Client: My target is a PqqD family protein from Pleurocapsales: MSIKITTNQSTTYKISQNHLYSEIADEAVILDLESGVYYGLNSVGVDIWQWLQQPQTKEKLLDLILEEYEVTPEQAEQDLQSILREMQAAKLLEVSEEEILN

My starting nanobody is: QLQLVESGGGLVQPGGSLRLSCEASGFMIHDYDMGWYRQAPGKQRELVAFIYLVSGTTYADSVKGRFTISRDNAKNTVYLQMNSLRPEDTAIYYCAAAGLLSYPLPSYWGKGTPVTVSS

How does it sit?

Consultant: The structures are computed, and every outcome reflects a model's assessment of the interface rather than a measurement. Numbering is sequential along each chain.

In CDR1, D31 pairs with target R85. In CDR2, L53, V54 and S55 cover target V44, Y69 and D79. In CDR3, L100 and L101 lean on the target helix around E86, while the backbone at positions 101 to 103 hydrogen-bonds to target G40.

Client: Binder V54 touches target V44, Y69 and D79. What about V to F at position 54?

Consultant: That candidate ranks higher and becomes the parent sequence. The ring keeps those contacts and reaches target I48, I65, A76 and L80, probably filling a hydrophobic pocket better than valine.

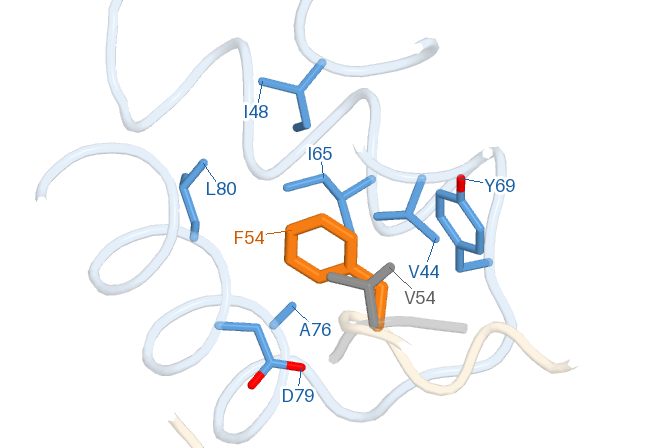
V to F at position 54, old side chain gray and new orange, with target residues including I48, I65 and L80 in blue. These views use one predicted model apiece and draw its polar contacts as dashes; only those that persist from model to model count as bonds in the text.

Client: What about H to R at position 30, F to L at 54 and L to W at 100? The old residues meet target Q78, the pocket, and S82, I83 and E86, respectively.

Consultant: This scores far below the parent sequence. Binder R30 approaches target R85, L54 loses target I48, Y69 and L80, and W100 reaches target V44 and I48. Charge repulsion or altered packing could be responsible.

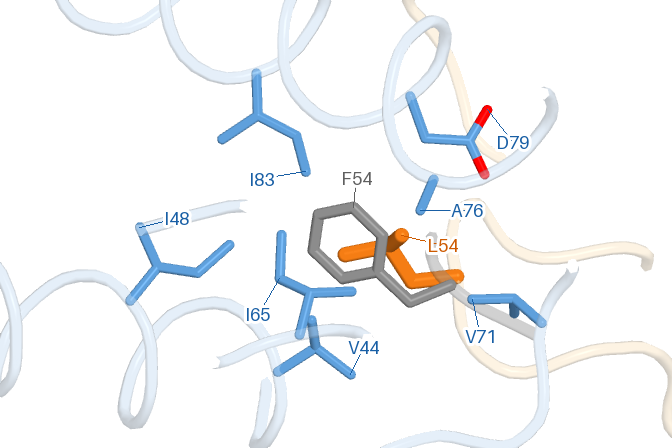
F to L at position 54, near target V44, I65 and I83.

Client: Binder M28 has no lasting target contact. Does M to T at position 28 matter?

Consultant: It ranks about level, so the parent sequence stays. Threonine also makes no lasting contact, which probably explains why.

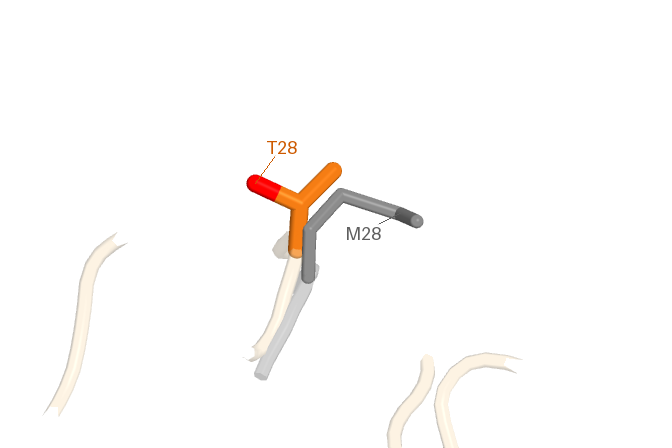
M to T at position 28, with no target residue nearby.

Client: And D to T at position 31? The aspartate hydrogen-bonds to target S82 and forms a salt bridge with R85.

Consultant: That is predicted to diminish binding sharply. No reliable pose emerges, but neutral threonine cannot form the salt bridge, suggesting that this charge pair is an anchor.

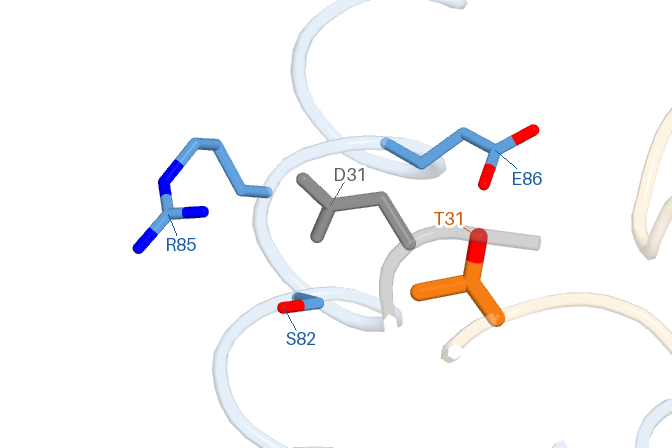
D to T at position 31, beside target S82, R85 and E86.

Client: Suppose we combine H to N at position 30, L to R at 100 and L to H at 101? The histidine touches target Q78, and the leucines cover target Y39, S82, I83, E86 and M87.

Consultant: The candidate ranks far lower and has no dependable placement. Polar side chains may suit that largely hydrophobic patch poorly, though no single change can be blamed.

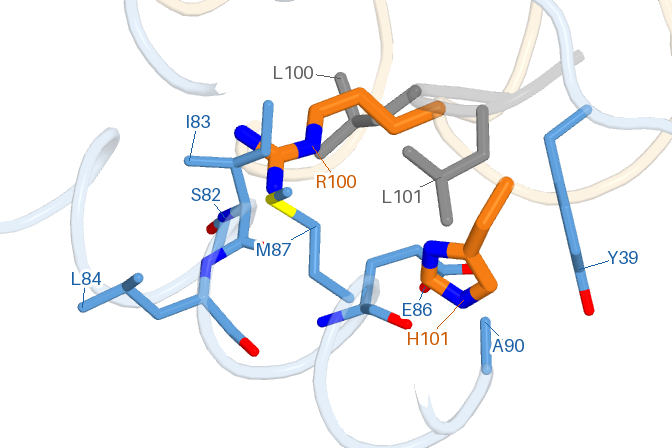
L to R at position 100 and L to H at 101, overlaid on the earlier pose near target Y39, I83 and M87.

Client: What about just L to F at position 101? The leucine contacts target Y39, E86 and M87.

Consultant: It is expected to be a much weaker binder. The pose is too uncertain to interpret, though the ring may be too bulky.

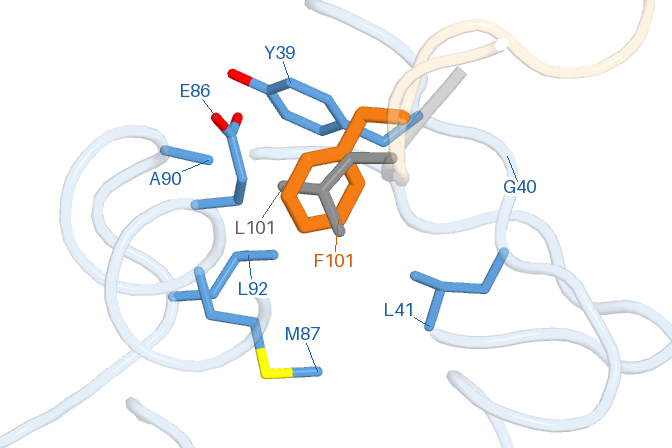
L to F at position 101, near target Y39, G40 and M87.

Client: Binder F54 fills the pocket around target I48 and L80. How does F to I at position 54 fare?

Consultant: It scores about the same, and phenylalanine stays. Isoleucine loses those contacts but retains target V44, I65, Y69, A76 and D79. Regained contacts elsewhere, including binder S102 with target G40, may compensate.

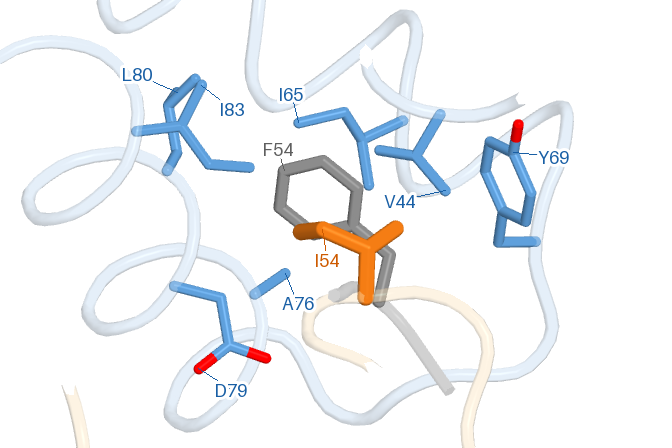
F to I at position 54, among target V44, I65 and Y69.

Client: Consider M to T at position 28, H to S at 30 and G to K at 56. Of the old residues, only H30 steadily touches the target, at Q78.

Consultant: Together they are predicted to boost binding, and this becomes the parent sequence. Binder S30 hydrogen-bonds to target Q78 and, through backbone, S82. Binder K56 hydrogen-bonds to target S43 and lies against V44 and Y69. Either could explain the gain, while T28 remains out of contact.

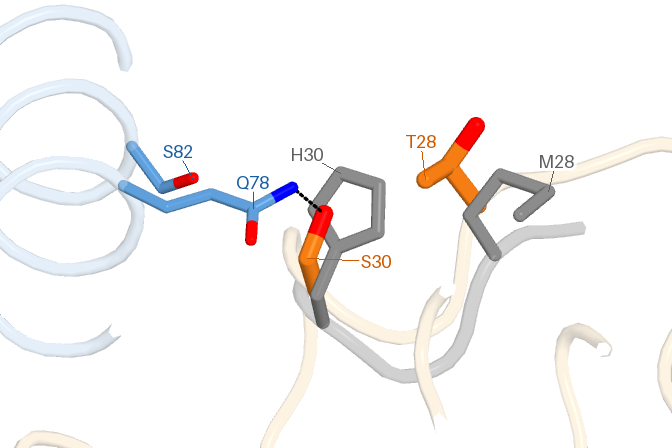
H to S at position 30 and M to T at 28, with target Q78 and S82.

Client: Binder L101 still meets target Y39, E86 and M87 and bonds to G40. What does L to K at position 101 do?

Consultant: The candidate is predicted to bind far worse. Lysine keeps only target Y39, and binder L100 loses target S82 and I83. A charge here probably unseats the loop.

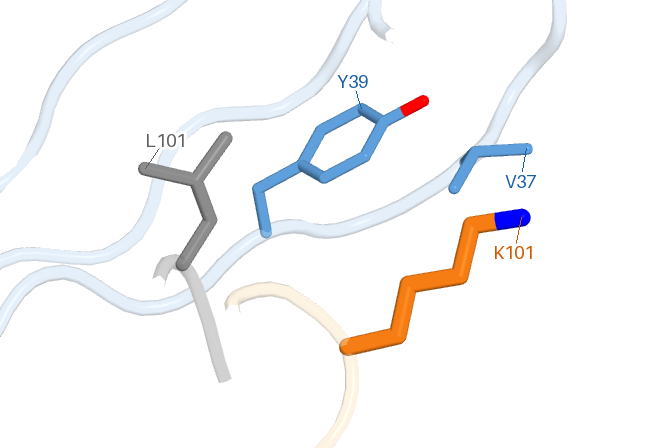
L to K at position 101 near target V37 and Y39, with the old binder overlaid on the new pose.

Client: And Y to S at position 103? The tyrosine hydrogen-bonds to target E27 and rests against L41 and N42.

Consultant: It ranks about level and is not kept. Serine loses target E27 but retains L41, N42 and the backbone bond to G40, so the ring seems dispensable.

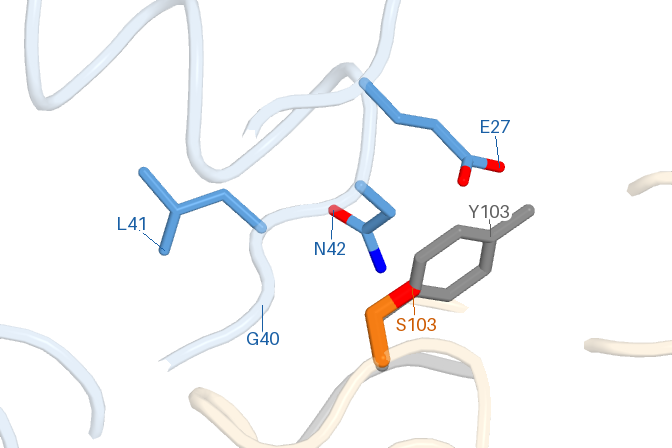
Y to S at position 103, beside target E27, G40, L41 and N42.

Client: In this parent sequence, what about L to F at position 101, replacing the leucine against target Y39, E86 and M87?

Consultant: It scores far below leucine. The ring adds target L41, A90 and L92, but the backbone bond to G40 disappears. Fitting the extra bulk probably pulls the loop off that strand.

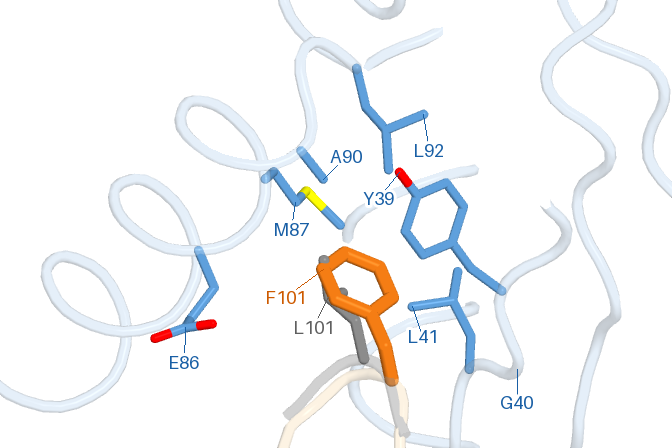
L to F at position 101, with target G40, L41, A90 and L92.

Client: And L to I at position 101, starting from the same leucine contacts?

Consultant: Predicted binding is essentially unchanged, and leucine stays. Isoleucine trades target E86 and M87 for L41 while preserving the G40 bond, which may matter more than extensive side-chain contact.

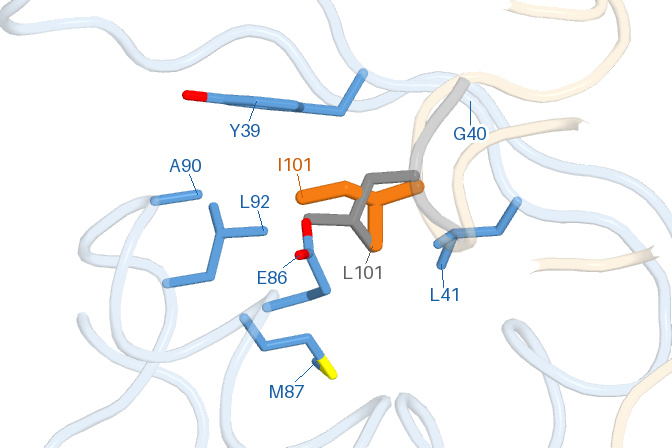
L to I at position 101, near target Y39, G40 and L41.

Client: Binder L53 lies against target V44, D79 and I83. What about L to H at position 53?

Consultant: That ranks lower. Histidine keeps target D79 and I83 but loses V44, and its polar ring probably suits this hydrophobic spot less well.

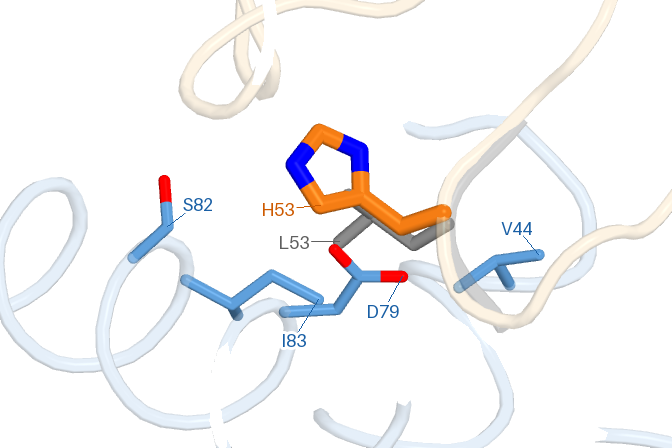
L to H at position 53, near target V44, D79 and I83.

Client: Take F to R at position 54, K to S at 56 and Y to G at 103. The old residues engage the pocket, target S43 and target E27, respectively.

Consultant: A much weaker binder is expected, with no trustworthy pose. Burying arginine in the hydrophobic pocket is a plausible cause, but the changes are not separated.

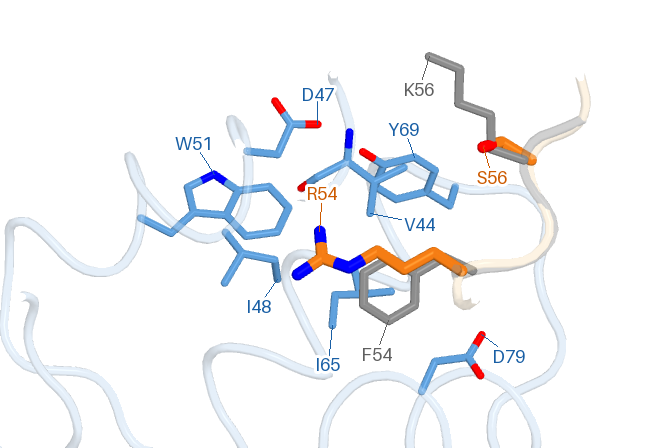
F to R at position 54 and K to S at 56, overlaid on the earlier pose near target V44, I48 and Y69.

Client: What about F to L at position 54 alone? The ring's pocket contacts now include target V71.

Consultant: Leucine is predicted to bind worse. It loses target I48, V71, A76 and L80. Since isoleucine matches phenylalanine in the earlier parent sequence, shape may matter alongside size.

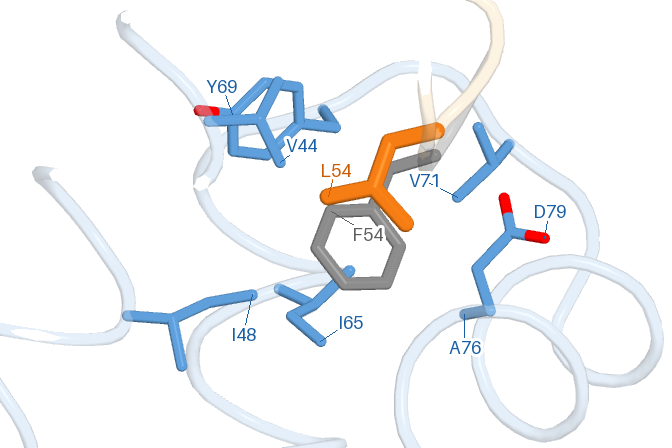
F to L at position 54, among target I48, V71 and A76.

Client: How about L to V at position 53, S to G at 55 and A to G at 98? Binder L53 touches target V44, D79 and I83, S55 touches target V71, and A98 has no regular partner on the target.

Consultant: This candidate ranks far lower. Valine keeps leucine's partners, G55 only grazes target V71, and G98 stays out of contact, while binder L101 loses target M87. The contacts hardly explain so large a drop; the glycines may loosen the loops.

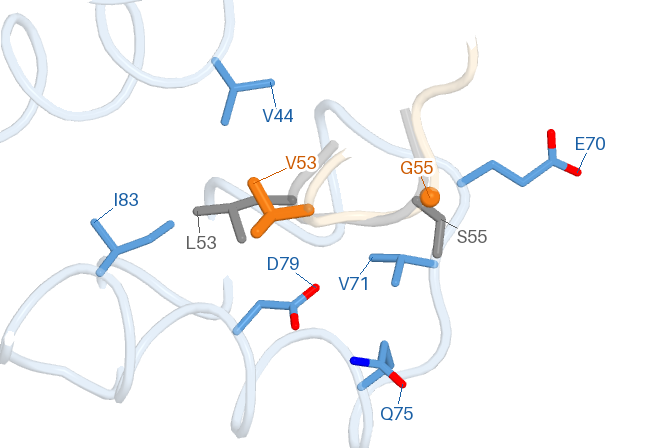
L to V at position 53 and S to G at 55, near target V44, V71 and I83.

Client: Binder L100 sits against target S82 and I83. And L to F at position 100?

Consultant: It scores on a par with the parent sequence, which stays. The ring meets the same residues, suggesting room for bulk but little to gain.

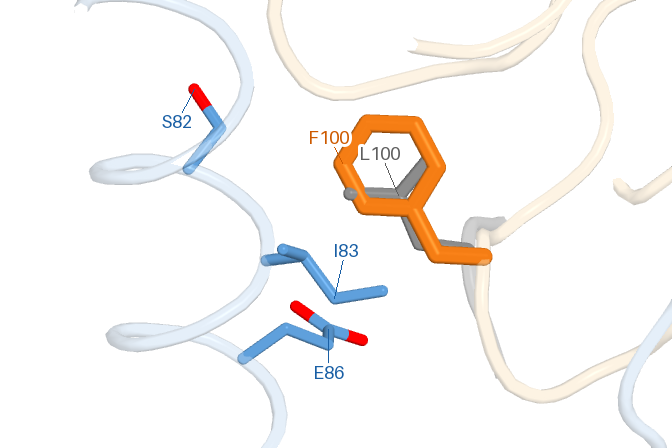
L to F at position 100, beside target S82, I83 and E86.

Client: What about S to Q at position 30, L to Y at 53 and L to S at 101? The old residues' target partners include Q78, V44 and M87, respectively.

Consultant: These are predicted to diminish binding greatly. Binder Q30 lacks serine's hydrogen bonds, Y53 loses target V44, and S101 merely brushes target Y38 and Y39, without the G40 bond. Losses in all three loops may contribute.

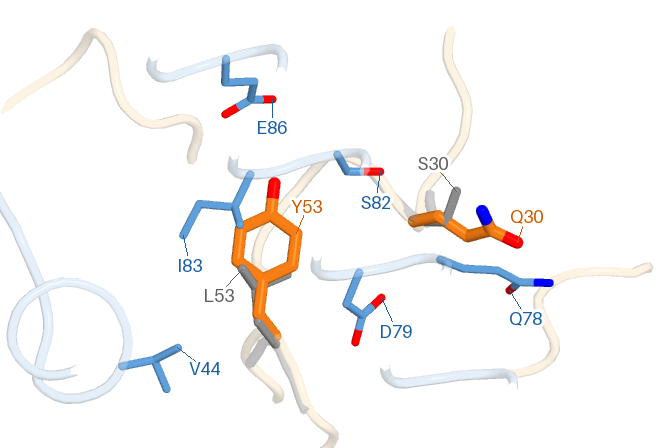
L to Y at position 53 and S to Q at 30, near target V44, Q78 and S82.

Client: Which design comes out best?

Consultant: The one carrying M to T at position 28, H to S at 30, V to F at 54 and G to K at 56. It scores far above the start and has a confidently predicted interface: QLQLVESGGGLVQPGGSLRLSCEASGFTISDYDMGWYRQAPGKQRELVAFIYLFSKTTYADSVKGRFTISRDNAKNTVYLQMNSLRPEDTAIYYCAAAGLLSYPLPSYWGKGTPVTVSS

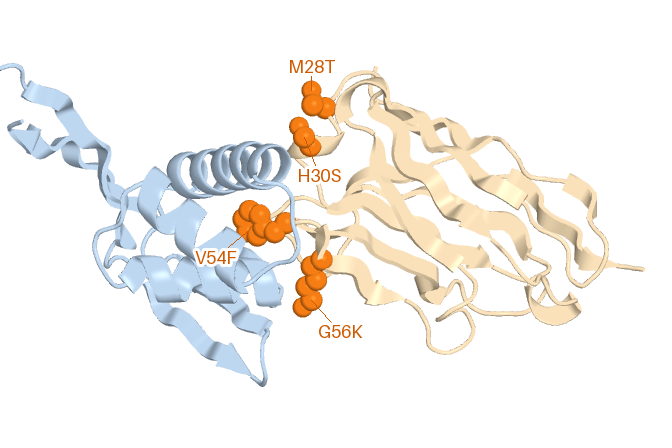
The final complex, target pale blue and binder pale orange, with changed side chains as orange spheres.

Client: So what does this target want from a binder?

Consultant: The predictions favor a well-fitting hydrophobic residue at binder position 54, phenylalanine or perhaps isoleucine, in the pocket lined by target V44, I65 and A76, with leucine beside it at 53. They favor aspartate at 31 facing target R85, and leucine or isoleucine at 101, preserving the backbone bond to target G40. Serine at 30 and lysine at 56 add hydrogen bonds, though their support comes from a combined change.

Binder positions 28, 100 and 103 look more forgiving, accepting threonine, phenylalanine and serine, respectively. The predictions argue against removing the charge at 31, histidine at 53, valine or leucine at 54, and phenylalanine or lysine at 101. Extra contact appears to be a poor trade when it costs the backbone pairing with the target strand.